# Reshaping a minibinder against the toxin RelE

The target is the addiction module toxin RelE from the Terrabacteria group.

Target sequence: MSVTFGKRGCEALLRKHPGLKARVAAAVESQIAHGLFKSKFATTERWEGQPIWECRVNEASAGSVRAAFSVRDGTAAVIYLSPTLQKRAFTAELNRFLRRRP

Starting binder: MKLKENQILLYYDDDLDAFFIKTASGKEIEVTVPEDFLTEDGSSLINPEEYVDVEFQGIRYRVQRDPEDGTAVFTRLEEQ

Predicted structure:
């Protein structure tokens, strides 16, 4: 399983919290290994035709964060990271992020 | 979402660090989930249009995604 991180959606938080990348990757790999049974859709939007899943990740410096990720061809792509934990607020942030194209 | 009488939700509460079952009556019961749960046959749940049949606590369930929020819903398979 390969886990990638989208620069635009992840880099700011990952730079601020050096241990977060490893924790997010481990959490995403664990969720996928268990068939994502604990995961829900982060949004009704799709990423390159795939569902966008969400999971909660704890890390010593960052505390609790939410990660939005998609899964395709043995690769998990982490699209967006945020300290926003309320589901509705996180989804709204994610949808705004998805609409803002570079 | 509204659960049918033959359905449960199995979910994890991060604050309590514990798994729970929610039933149609709204009752929430703490449960133990094996570490290897869905590791062998859960890959079908990555595709939201697919399902997997599993055994949990001695009961056979069909696990399918809710099409709106993606929650994995467990529906009891018919007993003999």
């Amino acid at each position: 399983m390969s886990v990638t991180f989208g620069k635009r959606g992840c880099e700011a938080l990952l730079r601020k919290h050096p241990g977060l990348k490893a924790r997010v990757a481990a959490a995403v790999e664990s969720q996928i290994a268990h068939g994502l049974f604990k995961s829900k859709f982060a949004t009704t939007e799709r990423w390159e035709g795939q569902p966008i899943w969400e999971c909660r990740v704890n890390e010593a410096s960052a505390g609790s964060v939410r990660a939005a990720f998609s899964v395709r061809d043995g690769t998990a792509a982490v699209i967006y990271l945020s300290p926003t934990l309320q589901k509705r607020a996180f989804t709204a942030e994610l949808n705004r992020f998805l609409r803002r194209r570079p | 979402m509204k659960l049918k009488e033959n359905q449960i939700l199995l979910y994890y509460d991060d604050d309590l660090d514990a798994f729970f079952i929610k039933t149609a009556s709204g009752k929430e019961i703490e449960v133990t989930v094996p570490e290897d749960f869905l590791t062998e046959d859960g890959s079908s749940l990555i595709n939201p249009e697919e399902y997997v049949d599993v055994e949990f606590q001695g009961i056979r369930y069909r696990v399918q995604r809710d099409p709106e929020d993606g929650t994995a819903v467990f529906t009891r398979l018919e007993e003999q």

All structures and outcomes described here are computed predictions, and none has been measured in the laboratory.

## The surface around target Leu36 and Phe37

The first mutant has glutamine in place of the binder's Ser43, valine in place of Ile46 and leucine in place of Gly70. Ile46, on the binder's helix, rests against target Leu36 and Val71, while the other two only graze the target. The modelled interaction gets weaker, and the starting design remains the incumbent. No reliable binding mode emerges, so shortening Ile46 is only one possible cause.

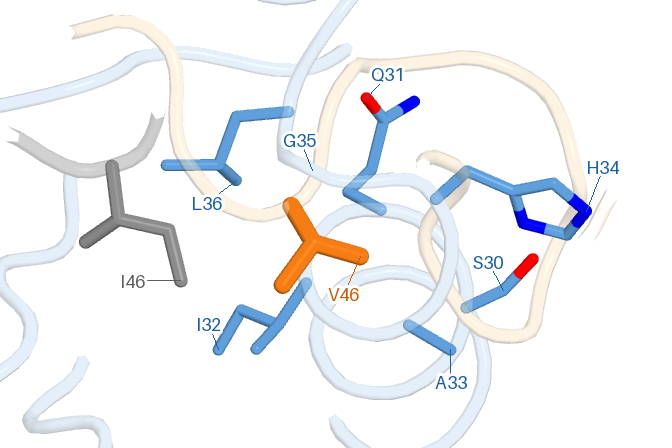
Valine in place of Ile46, overlaid on the earlier pose near target Ile32 and Leu36, with the old side chain gray, the new one orange and target residues blue. Only one of the repeated predictions is pictured each time, with dashes for its possible hydrogen bonds; the description keeps to bonds found in a majority of the models.

Next come glutamate in place of Asp14, methionine in place of Arg65 and alanine in place of Glu68. Asp14 lies against target Arg56, and Glu68 skims target Phe41 and Thr44. Arg65 reaches from a strand to hydrogen-bond with the backbone of target Gly35, Leu36 and Ser39, also leaning on Leu36 and Trp53. The combination is predicted to impair binding. Its placement is uncertain, but methionine's side chain cannot donate those hydrogen bonds.

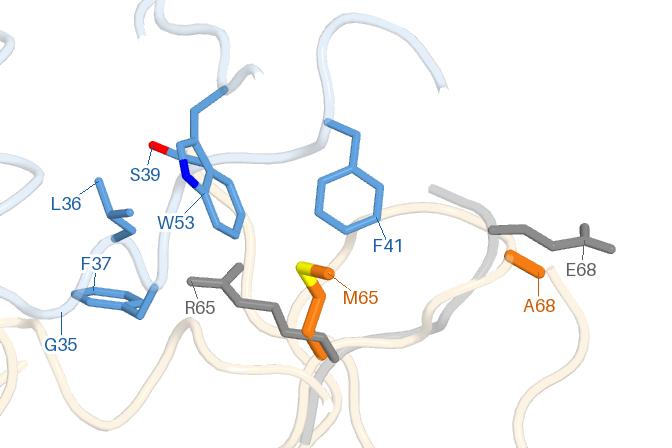
Methionine in place of Arg65 and alanine in place of Glu68, overlaid near target Leu36, Phe41 and Trp53.

Another mutant pairs leucine in place of Arg65 with leucine in place of Phe19, a strand residue touching target Phe37 and Lys38. Predicted binding diminishes. There is no trustworthy complex to inspect, and losing either the ring or the arginine could be responsible.

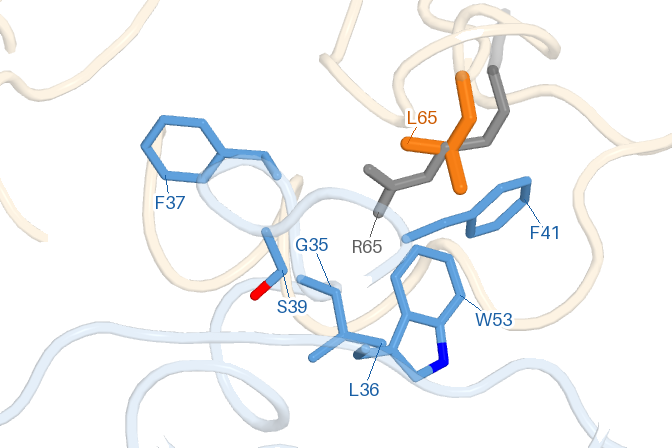
Leucine in place of Arg65, superimposed beside target Gly35, Leu36 and Ser39.

Asparagine in place of Leu45 comes with tyrosine in place of Ala72. Both original residues brush target Phe37, and Leu45 also grazes target Gly35 and Trp53. The modelled interaction weakens, leaving the binder without a clear position. A polar amide may suit this greasy patch poorly, or tyrosine may crowd it.

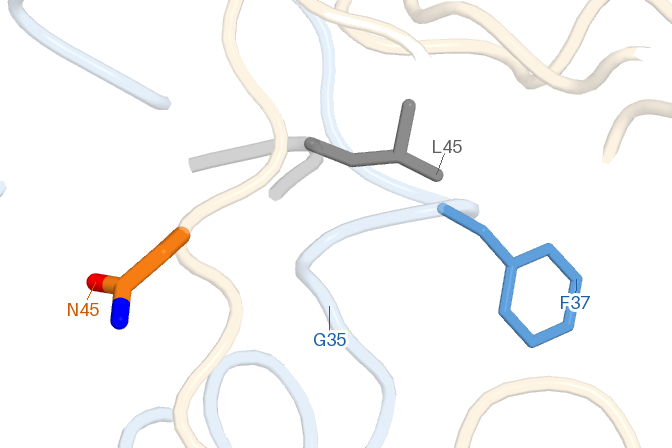
Asparagine in place of Leu45, overlaid near target Gly35 and Phe37.

Leucine in place of Arg65 returns alongside tryptophan in place of Thr39, which sits against target His34. This is predicted to diminish binding, and no dependable pose results. Every mutant lacking Arg65 has now fared worse, suggesting that its bonds to the target backbone matter, although it is never changed alone.

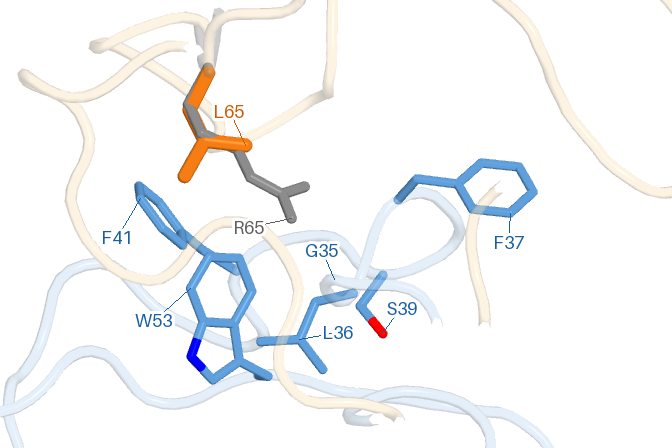
Leucine in place of Arg65, superimposed near target Leu36, Ser39 and Trp53.

## The binder's helix and acidic loop

On the helix, the next mutant puts methionine in place of Asp41, which has no stable target contact, and proline in place of Ser43, which grazes target Gly35. The modelled interaction gets stronger, and this becomes the incumbent. Neither new residue gains a contact, but binder Leu38 now meets target His34, and binder Leu45 settles on target Phe37. Meanwhile the binder's Leu10 and Phe37 leave that ring, and its Glu35 loses a backbone hydrogen bond to target His34. The helix may be reseating itself.

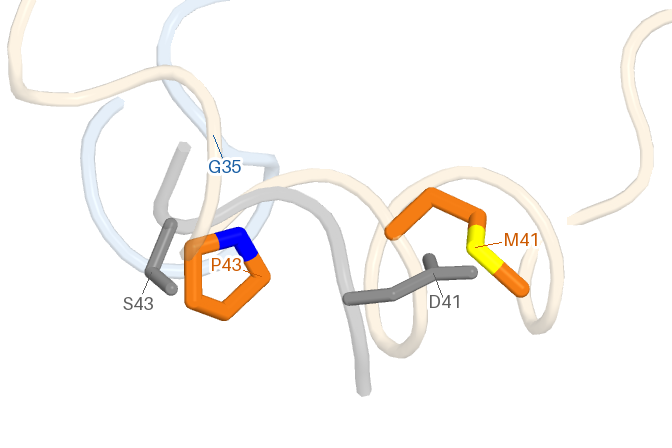
Proline in place of Ser43 and methionine in place of Asp41, with target Gly35.

Arginine in place of Tyr12 is then combined with glycine in place of both Asp14 and Asp15. In the incumbent, Tyr12 lies along target Lys38. Asp14 touches target Arg56 and forms a salt bridge with target Arg66, despite the target's nearby Glu54, while Asp15 pairs with Arg56. The changes are predicted to impair binding. No convincing pose appears, plausibly because the loop loses both rigidity and the charges that complement this basic patch.

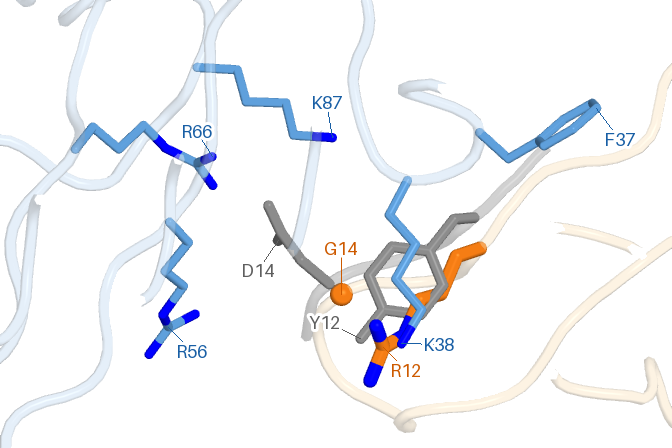
Arginine in place of Tyr12 and glycine in place of Asp14, overlaid near target Lys38, Arg56 and Arg66.

A single change follows, methionine in place of Leu38, which contacts target His34 and Phe37. It is predicted to boost binding and is carried forward. Met38 keeps both partners, and binder Leu10 regains target Phe37. The flexible, unbranched side chain probably fits these rings more comfortably.

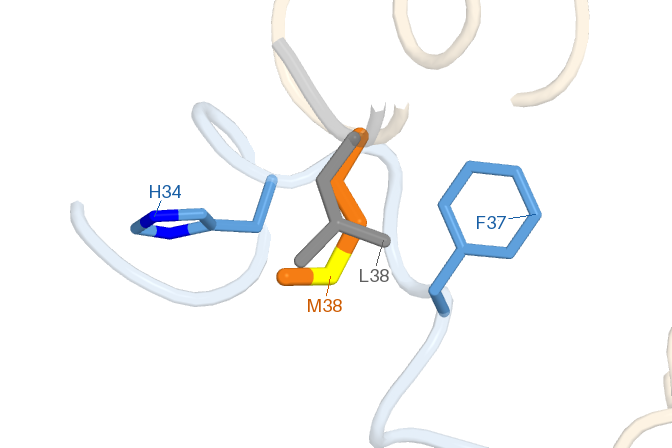
Methionine in place of Leu38, beside target His34 and Phe37.

The next mutant has methionine in place of Phe19, glutamine in place of Met38 and isoleucine in place of Pro48. Phe19 covers target Phe37 and Lys38, Met38 touches target His34 and Phe37, and the loop residue Pro48 meets target Phe41 and Pro51. The modelled interaction gets weaker. Ile48 adds target Trp53 and binder Asp14 gains a salt bridge to target Arg56, but Met19 scarcely reaches its partners and Gln38 loses His34. The lost packing may outweigh the gains.

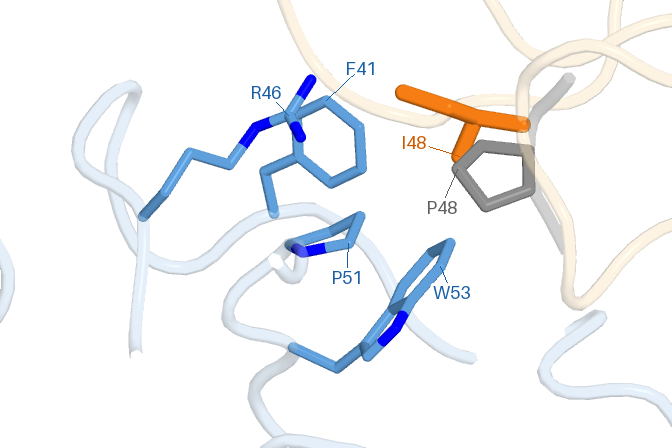
Isoleucine in place of Pro48, with target Phe41, Pro51 and Trp53.

Alanine in place of Asp14 and histidine in place of Leu45 alter two sites: Asp14 engages target Arg56 and Arg66, and Leu45 presses on target Phe37. Predicted binding falls sharply, with no credible docked arrangement. Removing a salt bridge while making a hydrophobic contact more polar could be doubly costly, though the effects cannot be separated.

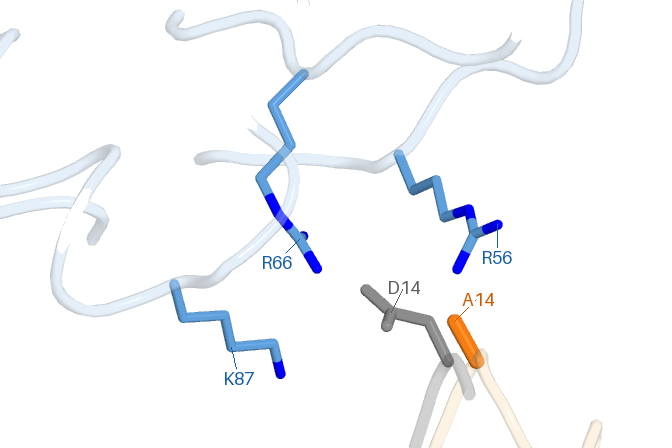
Alanine in place of Asp14, superimposed near target Arg56, Arg66 and Lys87.

## The target's loop from Phe37 to Phe41

Aspartate in place of Glu35 accompanies proline in place of Asp69. In the incumbent, Glu35 touches and hydrogen-bonds to target His34, while Asp69 makes a backbone-to-backbone hydrogen bond with target Phe41. The modelled interaction becomes much weaker, and the binder cannot be placed reliably. Proline lacks an amide hydrogen and restricts the backbone, so it may disrupt that pairing; the shorter aspartate may also fall short of His34.

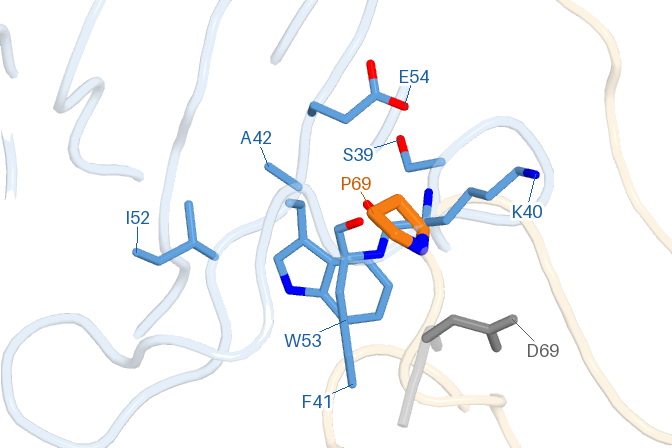
Proline in place of Asp69, overlaid near target Lys40, Phe41 and Trp53.

Leucine in place of the binder's Phe37 is tried alone. In the incumbent, this ring is back against the target's own Phe37. The change is predicted to diminish binding. Leu37 holds no lasting contact, and binder Leu10 also loses the target ring, so the larger aromatic side chain seems to support this cluster.

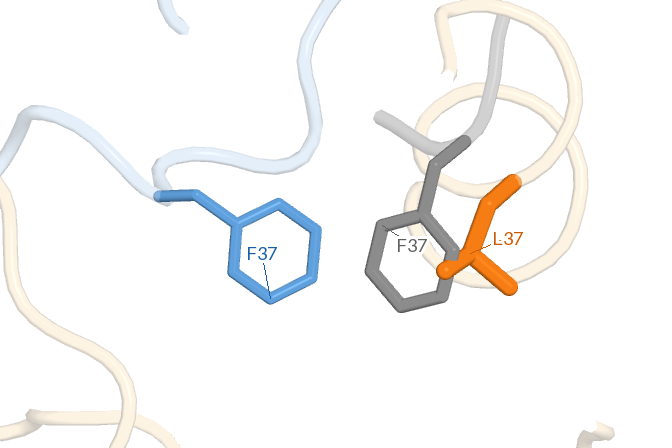
Leucine in place of binder Phe37, with target Phe37.

Two strand positions change next, with alanine in place of Val54 and asparagine in place of Thr71. Val54 makes no persistent target contact, whereas Thr71 rests on target Lys40. Predicted binding improves, and both changes join the incumbent. Ala54 stays out of the interface and Asn71 only skims target Ser39 and Lys40, so the contacts do not explain the gain.

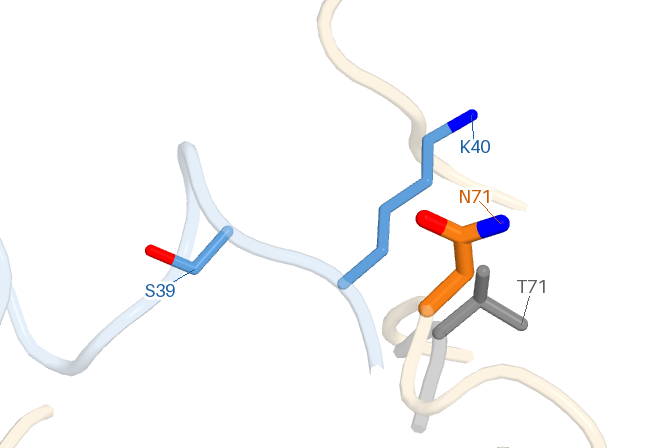
Asparagine in place of Thr71, near target Ser39 and Lys40.

Tyrosine in place of Leu45 and tryptophan in place of Ile46 enlarge two helix residues, the first touching target Phe37 and the second target Leu36 and Val71. The pair is predicted to impair binding. Both keep their partners, Trp46 adds target Ile32 and Trp53, and binder Glu49 forms a salt bridge with target Arg46. However, binder Pro48 leaves target Pro51, hinting that the bulk displaces the adjoining loop.

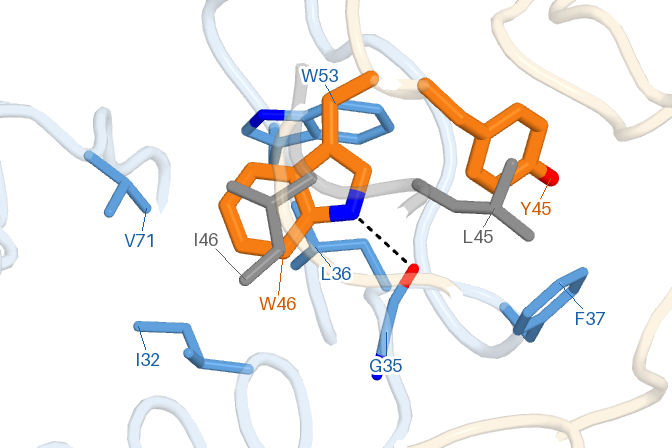
Tryptophan in place of Ile46 and tyrosine in place of Leu45, among target Ile32, Leu36, Phe37, Trp53 and Val71.

Arginine in place of Tyr12 reappears, now with glutamate in place of Asp69. The original residues lie along target Lys38 and bond to the backbone of target Phe41, respectively. The modelled interaction gets far weaker. Both contacts survive, while binder Ile46 loses target Val71 and binder Glu49 pairs with target Arg46. That hardly accounts for so large a drop, but repulsion between arginine and target Lys38 would fit both mutants carrying Arg12.

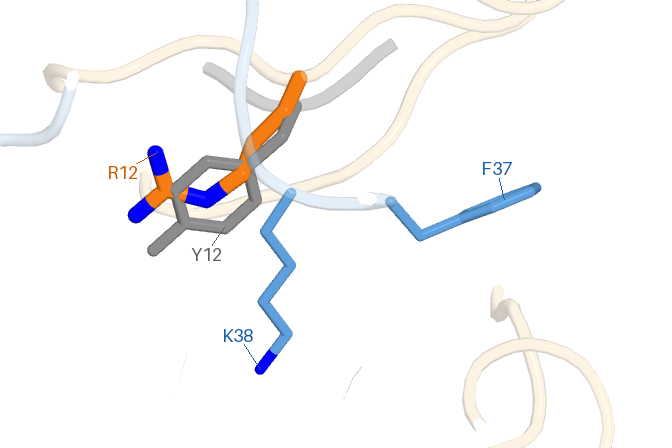
Arginine in place of Tyr12, beside target Phe37 and Lys38.

## The helical edge at target Ala33 and His34

Valine in place of Thr39 swaps a hydroxyl for a methyl on a residue that now only brushes target Ala33 and His34. Predicted binding is essentially unchanged, and the incumbent stays. Valine makes the same glancing contacts, suggesting that the hydroxyl contributes little.

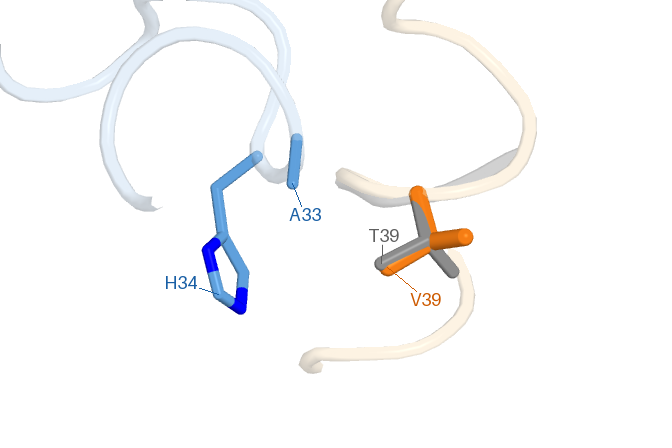
Valine in place of Thr39, near target Ala33 and His34.

The same valine is then combined with glutamate in place of Thr32, a loop residue with no regular target partner, and alanine in place of Gly42, which grazes target Gly35 and Phe37. Together they are predicted to improve binding, and all three are kept. Glu32 finds no stable partner, Val39 remains peripheral, and Ala42 lightly touches target Ile32 through Gly35. Binder Ile46 trades target Val71 for Ile32. Since valine alone was neutral, the other changes probably matter, perhaps with alanine steadying the helix.

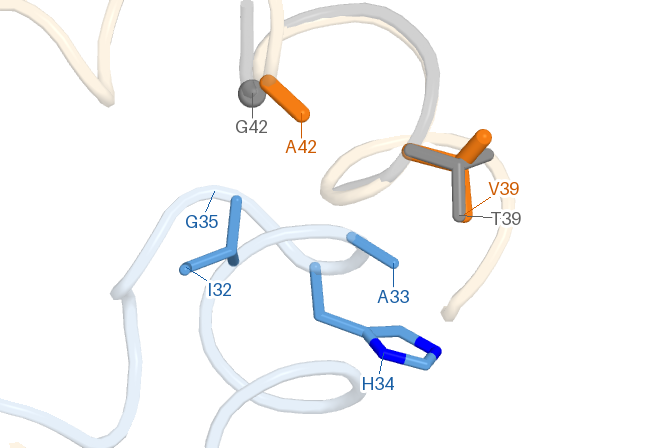
Alanine in place of Gly42 and valine in place of Thr39, alongside target Ile32, Ala33, His34 and Gly35.

## The interface as a whole

This last mutant is the best design overall, with a confidently modelled interface and far better predicted binding than the start. It carries Glu32, Met38, Val39, Met41, Ala42, Pro43, Ala54 and Asn71.

Final binder: MKLKENQILLYYDDDLDAFFIKTASGKEIEVEVPEDFMVEMAPSLINPEEYVDAEFQGIRYRVQRDPEDGNAVFTRLEEQ

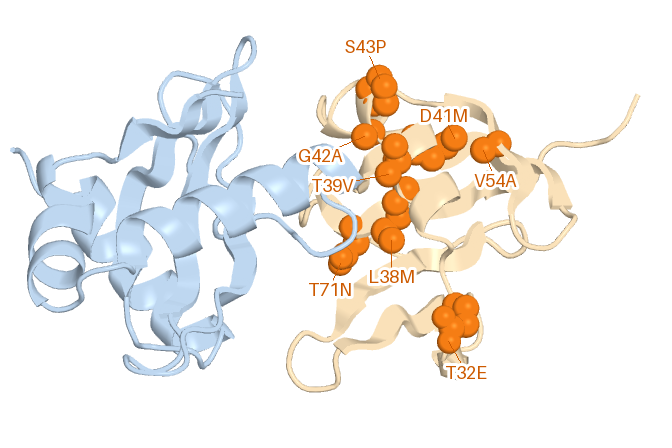
The final complex, with the target pale blue, the binder pale orange and side chains that differ from the start shown as orange spheres.

The predictions favor a hydrophobic cradle for target Phe37, built from binder Leu10, Phe19, Phe37, Met38, Met41, Leu45 and Ala72. Single changes give the clearest evidence, preferring phenylalanine at binder position 37 and methionine at 38 over leucine at either.

Evidence from combined changes is less direct. It favors keeping binder Arg65 to bond with the target backbone, Asp14 and Asp15 opposite target Arg56 and Arg66, Tyr12 along target Lys38, and Asp69 paired with the backbone of target Phe41. Medium-sized aliphatic side chains appear to suit binder positions 45 and 46, while 39 accepts threonine or valine.

The predictions discourage positive charge beside target Lys38, stripping the acidic loop, and polar or oversized replacements on the helix's packing face. Extra contacts alone do not ensure stronger modelled binding, and most of the gains come from changes at or beyond the rim that leave the central side chains in place.